The target is a colicin D immunity protein domain-containing protein from Saprospira grandis, and the sequence shown may be only one domain of it. Immunity proteins of this family protect colicin-producing bacteria from their own toxin.

Target sequence: MLKKIATDINRLADMIWGEDYYDETEIDEFATAIDVDLGLYQLDSRKRYDPELEELRLKFIKILADWESIR

The site is mostly helical. Ala31, Asp35, Val36, Asp37, Gly39, Leu40, Gln42, Leu43 and Asp44 line one stretch, and Arg57, Phe60, Ile61 and Leu64 line another. It therefore mixes greasy patches with acidic residues.

The binder is a nanobody, a single antibody domain that usually grips its target through three loops, CDR1 to CDR3. Numbering here is sequential along each chain, not an antibody scheme.

Starting binder sequence: QVQLQESGGGLVQAGGSLRLSCAASGNTSIISATGWYRQAPGKEREFVAGIAREKTKYADSVKGRFTISRDNAKNTVYLQMNSLKPEDTAVYYCAALPKYTSIEYWGQGTQVTVSS

Computed backbone of the complex, before any changes:
Amino acid sequence: MLKKIATDINRLADMIWGEDYYDETEIDEFATAIDVDLGLYQLDSRKRYDPELEELRLKFIKILADWESIR
Amino acid sequence: QVQLQESGGGLVQAGGSLRLSCAASGNTSIISATGWYRQAPGKEREFVAGIAREKTKYADSVKGRFTISRDNAKNTVYLQMNSLKPEDTAVYYCAALPKYTSIEYWGQGTQVTVSS
Repeated sequence: MLKKIATDINRLADMIWGEDYYDETEIDEFATAIDVDLGLYQLDSRKRYDPELEELRLKFIKILADWESIR
Repeated sequence: QVQLQESGGGLVQAGGSLRLSCAASGNTSIISATGWYRQAPGKEREFVAGIAREKTKYADSVKGRFTISRDNAKNTVYLQMNSLKPEDTAVYYCAALPKYTSIEYWGQGTQVTVSS
């Protein structure tokens, strides 16, 4: 469900930039869980363009890129 | 890169079973999700089943009859097809999604023909 994916993406950003500490393994595992949900949603979407899915994927990719640059 | 090879297709009587295999080679560690699709003549390709880690997803038309599974040691994803119907006749394709991308790798397809 895209709502859960959106919530999880926001939580990932908070794990990385928020006040509480999470180690790299915890962040990597949560990012993996998000990627699993996105992948299964994309597989089921087939050919239909889904702007909501694409917006979430772009946000997720940016968060991961920013994290890679500081780790 | 990743290469995918489907196998296990063939001719089977209605009510029968087949197991398809999707063997991955190359940089297989980057694969996060694998799916099966099918395309019958004159129709659009449709999603059949997908797997990522321990999660699976099925098209409504195959739920209860098809099972997707993965053998990580062999880098192979399976589609067990039971209670086959003539409507299942199609070329079956596997596709793999690398982690954190929308890029898809595709196999060449394997024909499944279900006779009545």

At the start, CDR3 supplies Leu97, which packs on the target's Gly39, Gln42 and Leu43, and Tyr100, which packs on Asp35, Phe60 and Leu64. In CDR2, Lys55 and Lys57 form salt bridges with the target's Asp37 and Asp44. Ser32 in CDR1 hydrogen-bonds to Asp35, while framework residues Tyr37 and Phe47 pack on Leu43.

The structures are models, and every verdict below is a computed prediction about the interface, not a measured affinity.

## Mutant 1: positions 50, 55 and 100

This mutant carries valine in place of Gly50, histidine in place of Lys55 and histidine in place of Tyr100. The result is a large predicted loss, so the starting design remains the running best. The model cannot place this binder with confidence, which leaves no new contacts to read. What is at stake is clear from the old ones: Lys55 pairs with the target's Asp37, and Tyr100 packs on Phe60 and Leu64. Histidine is a smaller, more polar ring than tyrosine, which may suit that greasy patch less well.

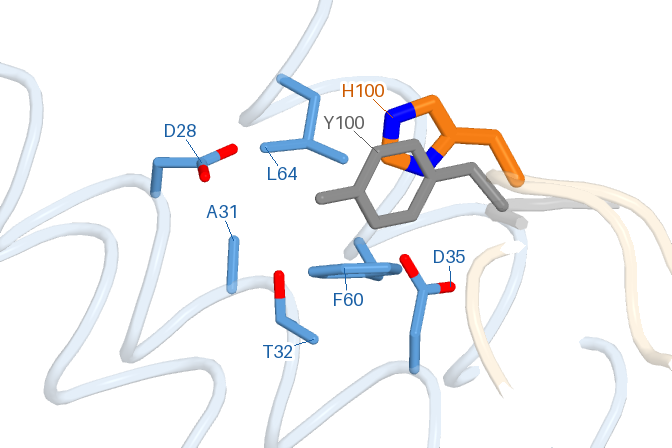
Histidine in place of Tyr100, with the old side chain gray, the new one orange and target residues including Asp35, Phe60 and Leu64 blue. The close-ups each come from a single predicted structure, whose polar contacts are dashed; only those that persist from model to model count as bonds in the text.

## Mutant 2: positions 55 and 100

Here the swaps are valine in place of Lys55 and lysine in place of Tyr100. The modelled interface deteriorates greatly, and the running best is unchanged. Again no trustworthy placement emerges. Valine cannot keep the salt bridge that Lys55 makes with the target's Asp37, and lysine brings a charge to the spot where Tyr100 meets Phe60 and Leu64. A likely reason is that charge is being lost where it is useful and added where the surface is nonpolar, though the two swaps are not separated.

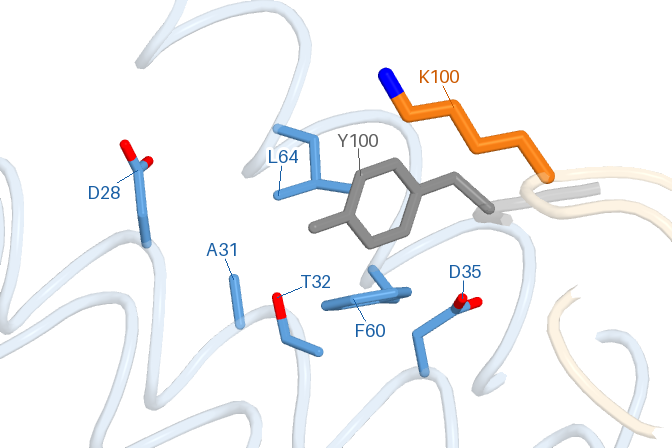
Lysine in place of Tyr100, near the target's Asp35, Phe60 and Leu64.

## Mutant 3: positions 35 and 102

Leucine in place of Gly35, in CDR1, joins threonine in place of Ser102, in CDR3. This gives a large predicted loss, and the starting design stays in front. Gly35 lies near the target's Leu43 with little contact, while Ser102 packs on Arg57 and hydrogen-bonds to Gln42 through its backbone. The model offers no reliable pose for the mutant. Threonine is only a little larger than serine, so the much bigger change in size at 35 is the likelier problem, but this pair cannot prove it.

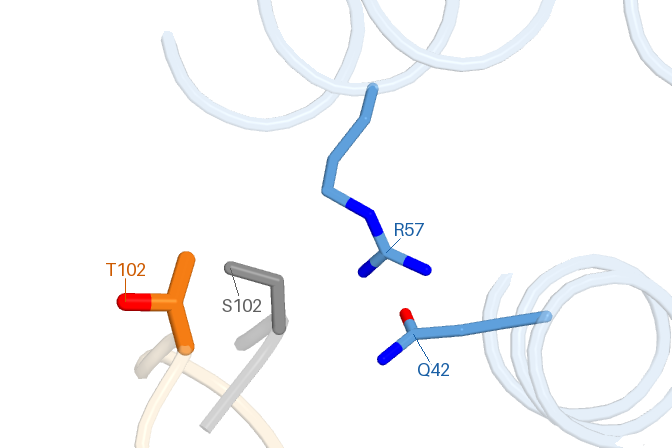
Threonine in place of Ser102, laid onto the earlier design's pose beside the target's Gln42 and Arg57.

## Mutant 4: positions 35, 57 and 102

The swaps are threonine in place of Gly35, arginine in place of Lys57 and glutamate in place of Ser102. Predicted binding suffers a large loss, and nothing is carried forward. Lys57 in CDR2 has a salt bridge with the target's Asp44, and arginine would keep the positive charge. Glutamate at 102 would sit near the target's Arg57, an opposite charge. Neither change looks unsuitable by charge alone, and with no dependable pose the contacts do not explain the result.

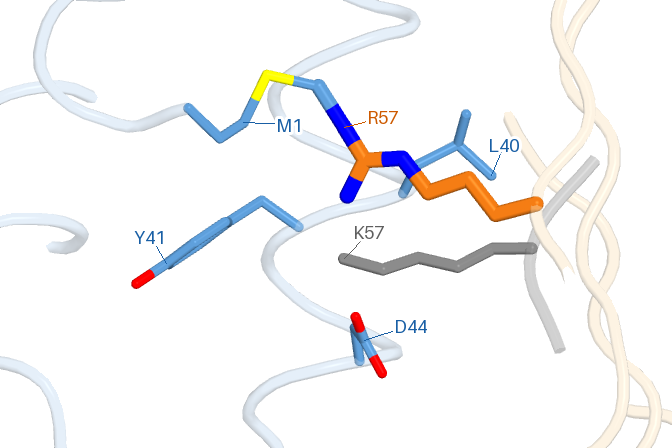
Arginine in place of Lys57, near the target's Leu40 and Asp44.

## Mutant 5: positions 50, 97 and 100

Phenylalanine replaces Gly50, tyrosine replaces Leu97 and leucine replaces Tyr100. A large predicted loss follows, leaving the starting design as the running best. Gly50 sits close to the target's Leu40 and Leu43 without packing firmly, and Leu97 fits against Gly39, Gln42 and Leu43. The new binder has no confidently modelled position. Two of the swaps add considerable bulk in the middle of the interface, which may be more than it can absorb; the share owed to each swap is unknown.

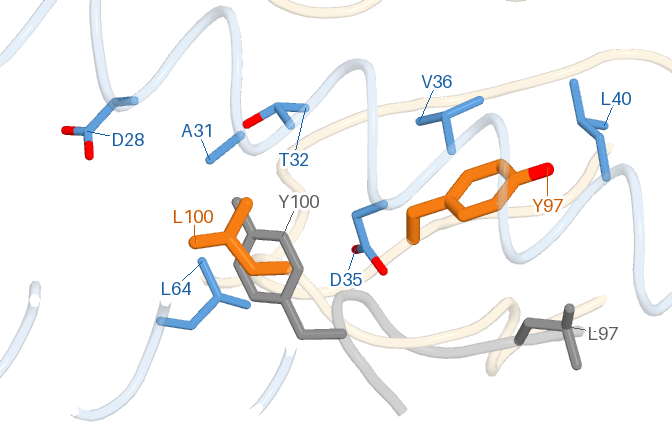
Leucine in place of Tyr100 and tyrosine in place of Leu97, with the target's Asp35, Leu40 and Leu64 among the residues drawn.

## Mutant 6: positions 99, 102 and 103

Three CDR3 swaps come together: arginine in place of Lys99, glycine in place of Ser102 and valine in place of Ile103. The modelled interface improves, and all three are carried forward in the new running best. Gly102 keeps the backbone hydrogen bond to the target's Gln42 but gives up Ser102's packing on Arg57. Position 99 still only skirts Asp35, and 103 has no steady contact before or after. These contacts do not account for the gain.

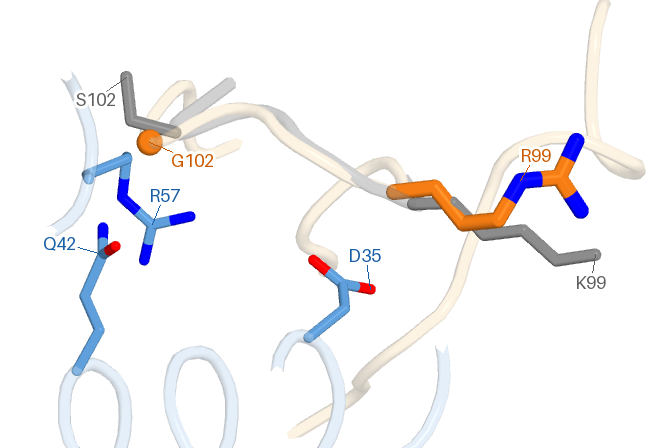
Glycine in place of Ser102 and arginine in place of Lys99, near the target's Asp35, Gln42 and Arg57.

## Mutant 7: positions 32 and 53

Arginine goes in place of Ser32 and glycine in place of Arg53. The outcome is a predicted loss, and the running best holds. Arg32 looks busy: it forms a salt bridge with the target's Asp35, packs on Gly39 and hydrogen-bonds to Gln42. Gly53, however, loses Arg53's salt bridge with Glu29, and Tyr100 no longer packs on or hydrogen-bonds to Asp35. Perhaps the new charged contacts do not repay what is lost elsewhere.

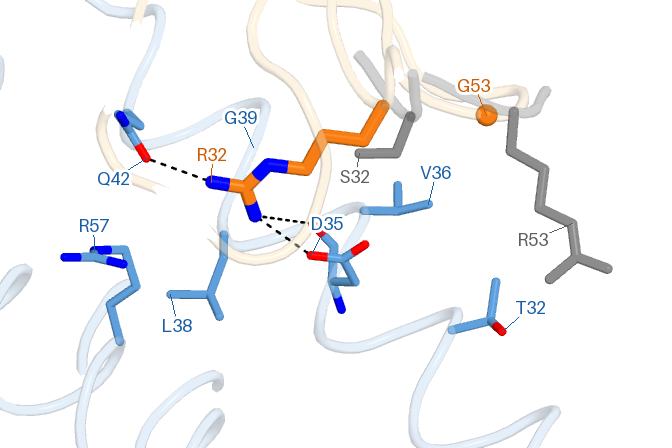
Arginine in place of Ser32 and glycine in place of Arg53, near the target's Asp35, Gly39 and Gln42.

## Mutant 8: positions 53, 57 and 102

This one combines glycine in place of Arg53, leucine in place of Lys57 and proline in place of Gly102. It brings a predicted loss, so none of the three is kept. Leu57 lies near the target's Leu40 but loses the salt bridge with Asp44. Pro102 packs on Arg57, yet the backbone hydrogen bond to Gln42 is gone, and Gly53 again gives up the Glu29 pairing. The loss of charged pairs to acidic residues is a plausible reason, shared among swaps that cannot be untangled here.

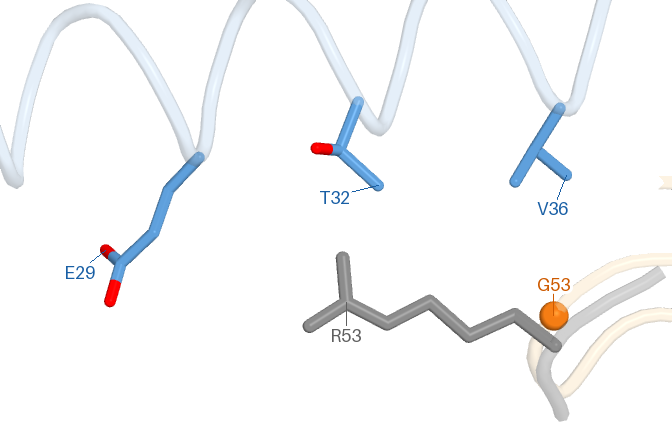
Glycine in place of Arg53, near the target's Glu29, Thr32 and Val36.

## Mutant 9: positions 34, 97 and 99

Arginine in place of Thr34, methionine in place of Leu97 and isoleucine in place of Arg99 are tested together. Predicted binding falls by a large margin, and the running best stands. Thr34, in CDR1, lies close to the target's Leu43, and Leu97 packs on that same leucine. The model has no confident placement for the mutant. Methionine remains nonpolar, so the long, charged arginine beside a leucine is perhaps the more awkward change.

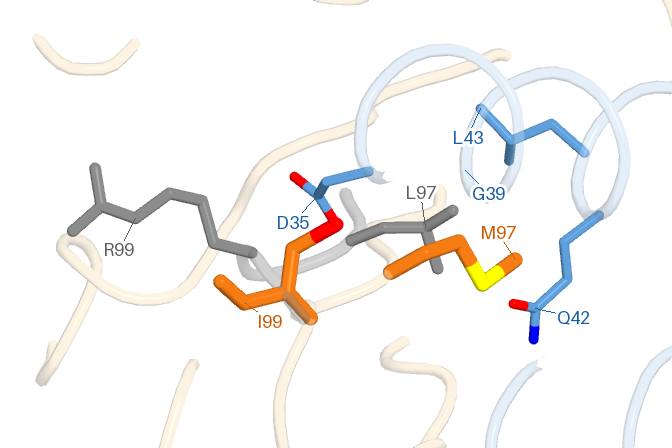
Methionine in place of Leu97 and isoleucine in place of Arg99, near the target's Asp35, Gln42 and Leu43.

## Mutant 10: positions 32, 33 and 102

Glycine replaces Ser32, leucine replaces Ala33 and arginine replaces Gly102. The modelled interface deteriorates greatly, with no change to the running best. Ser32 hydrogen-bonds to the target's Asp35, and small Ala33 packs on Gly39. Once more the pose is too uncertain to read. Arg102 would bring a positive charge towards the target's own Arg57, and that repulsion may contribute, as may the swaps in CDR1.

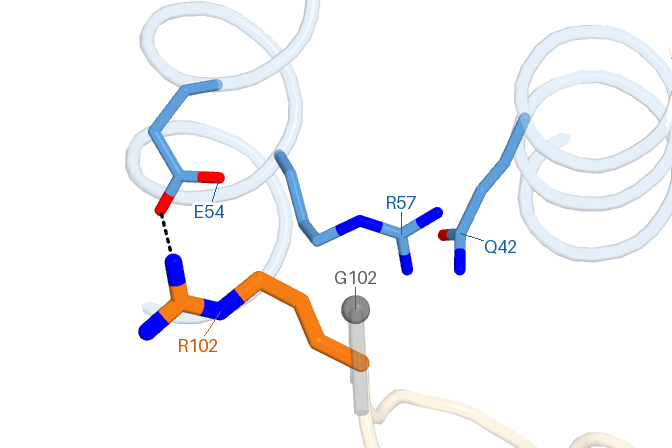
Arginine in place of Gly102, near the target's Gln42, Glu54 and Arg57.

## Mutant 11: positions 97 and 100

The swaps are isoleucine in place of Leu97 and phenylalanine in place of Tyr100. This is a large predicted gain, and both are carried forward. Phe100 keeps the packing on the target's Asp35, Phe60 and Leu64, adds Ala31 and Thr32, and retains the backbone hydrogen bond to Asp35. Ile97 still packs on Gln42 and Leu43 but loses Gly39. Elsewhere, Arg99 gains a salt bridge with Asp28. A fully nonpolar ring probably suits the greasy patch, though the pair is not separated here.

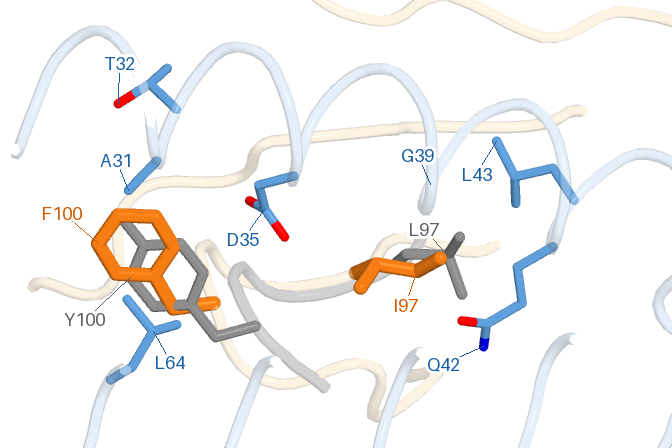
Phenylalanine in place of Tyr100 and isoleucine in place of Leu97, with the target's Ala31, Asp35, Leu43 and Leu64 among the residues drawn.

## Mutant 12: positions 54 and 100

Aspartate goes in place of Glu54 and tyrosine in place of Phe100. A predicted loss results, and the running best keeps its phenylalanine. Position 54 has no steady target contact with either residue. Tyr100 holds most of the ring's packing and the backbone hydrogen bond to the target's Asp35 but drops Thr32. The polar hydroxyl that tyrosine restores may be the cost, with aspartate's part unresolved.

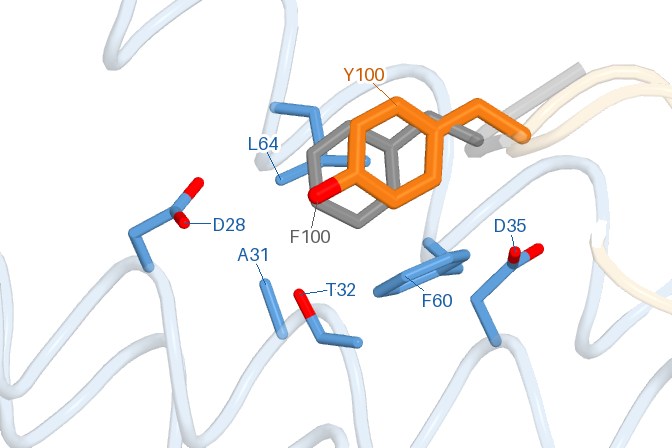
Tyrosine in place of Phe100, near the target's Thr32, Asp35, Phe60 and Leu64.

## Mutant 13: positions 99 and 100

Lysine in place of Arg99 accompanies tyrosine in place of Phe100. The mutant shows a predicted loss, and neither swap is kept. Lys99 gives up Arg99's salt bridge with the target's Asp28 and its hydrogen bond to Thr32. Tyr100 no longer packs on Ala31 or Thr32, although its backbone now also hydrogen-bonds to Arg57. The reduced nonpolar packing at 100 fits the loss, but so does the missing charged pair at 99.

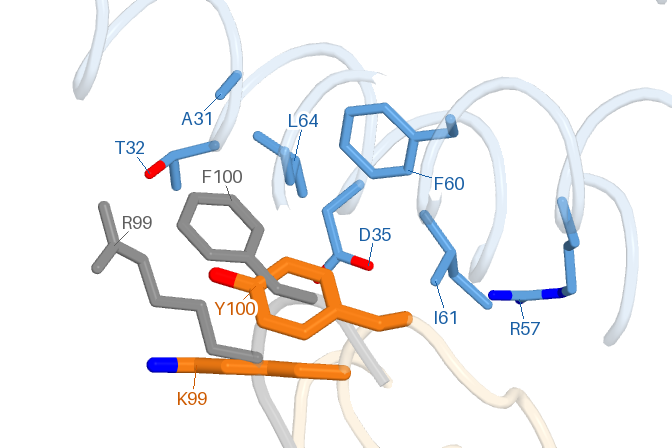
Tyrosine in place of Phe100 and lysine in place of Arg99, near the target's Ala31, Asp35, Arg57 and Phe60.

## Mutant 14: positions 33, 35 and 52

Aspartate replaces Ala33, glutamate replaces Gly35 and lysine replaces Ala52. There is a large predicted loss, and the running best is retained. Ala33 packs on the target's Gly39 and Leu43, and Ala52, in CDR2, packs on Val36 and Leu40. With the mutant, the model finds no placement it trusts. Putting three charged side chains against this largely nonpolar surface is a likely reason, without showing which matters most.

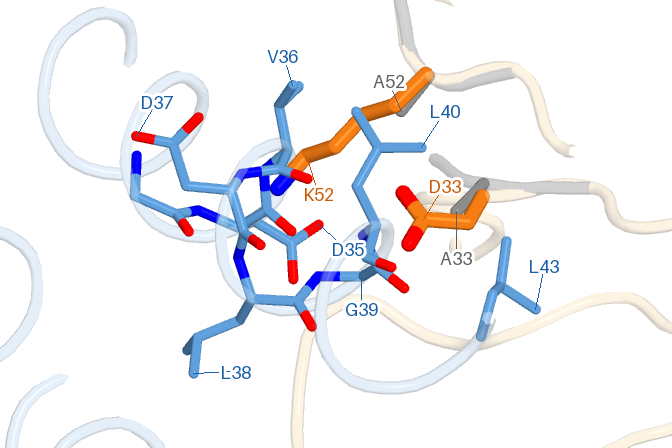
Lysine in place of Ala52 and aspartate in place of Ala33, laid onto the earlier design's pose near the target's Val36, Gly39, Leu40 and Leu43.

## Mutant 15: positions 33, 97 and 100

Glycine in place of Ala33, leucine in place of Ile97 and leucine in place of Phe100 make up this mutant. Predicted binding takes a large loss, so the running best does not move. Phe100 had been packing on the target's Ala31, Thr32, Asp35, Phe60 and Leu64. Leucine is nonpolar too, but it has no aromatic ring, which may leave that patch less well covered. No reliable pose is available to check this, and the swap at 33 could also be responsible.

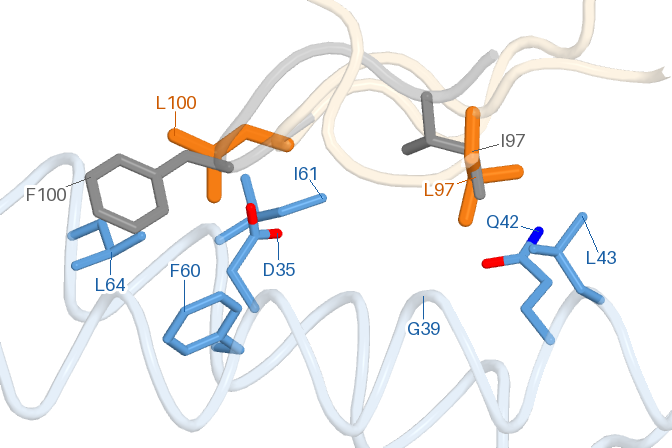
Leucine in place of Phe100 and leucine in place of Ile97, near the target's Gln42, Leu43, Phe60 and Leu64.

## Mutant 16: positions 35, 55 and 97

The three swaps are valine in place of Gly35, leucine in place of Lys55 and leucine in place of Ile97. The modelled interface deteriorates greatly, and nothing is carried forward. Lys55 holds a salt bridge with the target's Asp37 and packs on Leu40; leucine could offer only the nonpolar part. That lost charge is a reasonable suspect, as is the added bulk at 35, but the pose is too unsure to decide.

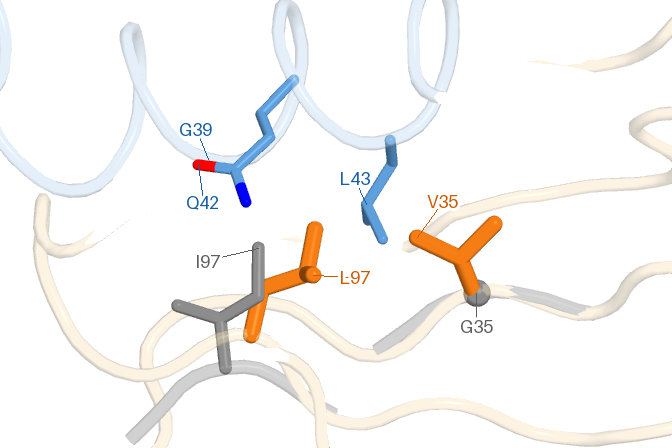
Leucine in place of Ile97 and valine in place of Gly35, laid onto the earlier design's pose near the target's Gly39, Gln42 and Leu43.

## Mutant 17: positions 53, 97 and 98

Glycine goes in place of Arg53, leucine in place of Ile97 and isoleucine in place of Pro98. The result is a predicted gain, and all three swaps enter the new running best. Leu97 regains packing on the target's Gly39 while keeping Gln42 and Leu43, and Phe100 adds a backbone hydrogen bond to Arg57. Against that, the salt bridges from Arg53 to Glu29 and from Arg99 to Asp28 disappear. Ile98 has no steady contact. The better fit of Leu97 may help, but the contacts do not settle which swap matters.

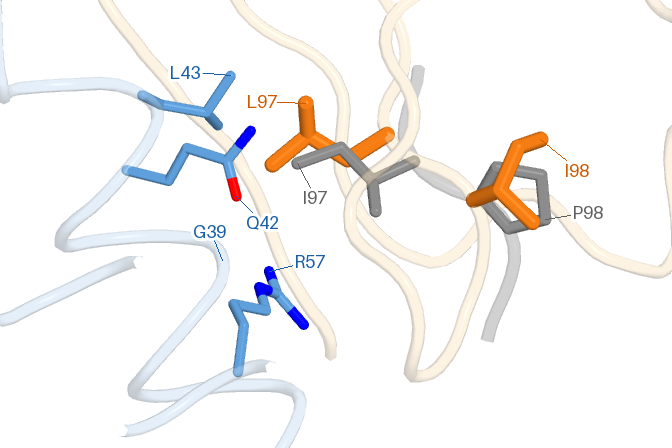
Leucine in place of Ile97 and isoleucine in place of Pro98, near the target's Gly39, Gln42, Leu43 and Arg57.

## The final design

The last mutant is the best overall, with a large predicted gain over the start. It differs by Gly53, Ile98, Arg99, Phe100, Gly102 and Val103; position 97 has returned to leucine.

Final binder sequence: QVQLQESGGGLVQAGGSLRLSCAASGNTSIISATGWYRQAPGKEREFVAGIAGEKTKYADSVKGRFTISRDNAKNTVYLQMNSLKPEDTAVYYCAALIRFTGVEYWGQGTQVTVSS

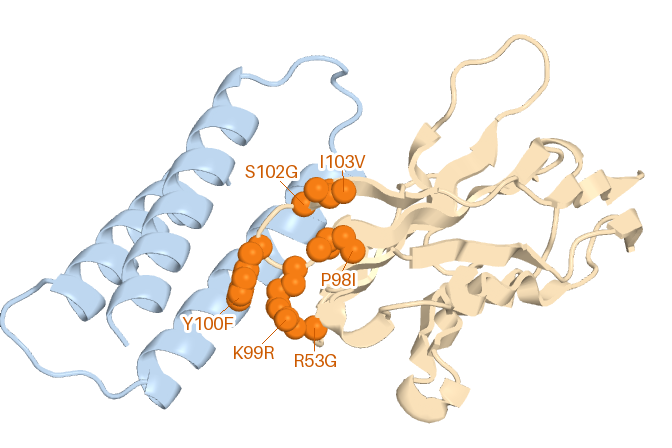
The whole final complex, target pale blue and binder pale orange, with side chains that differ from the start as orange spheres.

## What this target wants from a binder

The predictions favor a nonpolar aromatic side chain at binder position 100, against the target's Ala31, Phe60 and Leu64. Phenylalanine is the best supported choice: both returns to tyrosine come with a loss, though each has a companion swap. Histidine, lysine and leucine appear only in mutants with large losses.

Position 97 wants a medium-sized nonpolar side chain for Gln42 and Leu43. Leucine and isoleucine both occur in strong designs, while tyrosine and methionine appear only in failing combinations.

In CDR2, the predictions favor lysine at 55 and 57, facing the target's Asp37 and Asp44. Every mutant that changes either one loses, even when arginine preserves the charge at 57, but always alongside other swaps. Arg53 looks dispensable: glycine there accompanies two losses and one gain.

Small residues are the safer choice where the chains run close: glycine at 35 and 50, alanine at 33 and 52. Larger or charged replacements there all fall in mutants with large losses, as does glycine at 33. Serine at 32 is also favored, since arginine's extra contacts there bring no predicted gain. At 102, glycine or serine keeps the backbone hydrogen bond to Gln42, whereas proline loses it.

Above all, the predictions advise against placing charge on the nonpolar patches, crowding the small positions, or judging a swap by its number of new contacts. Because nearly every swap was tested in company, these are leanings to test one at a time, not settled rules.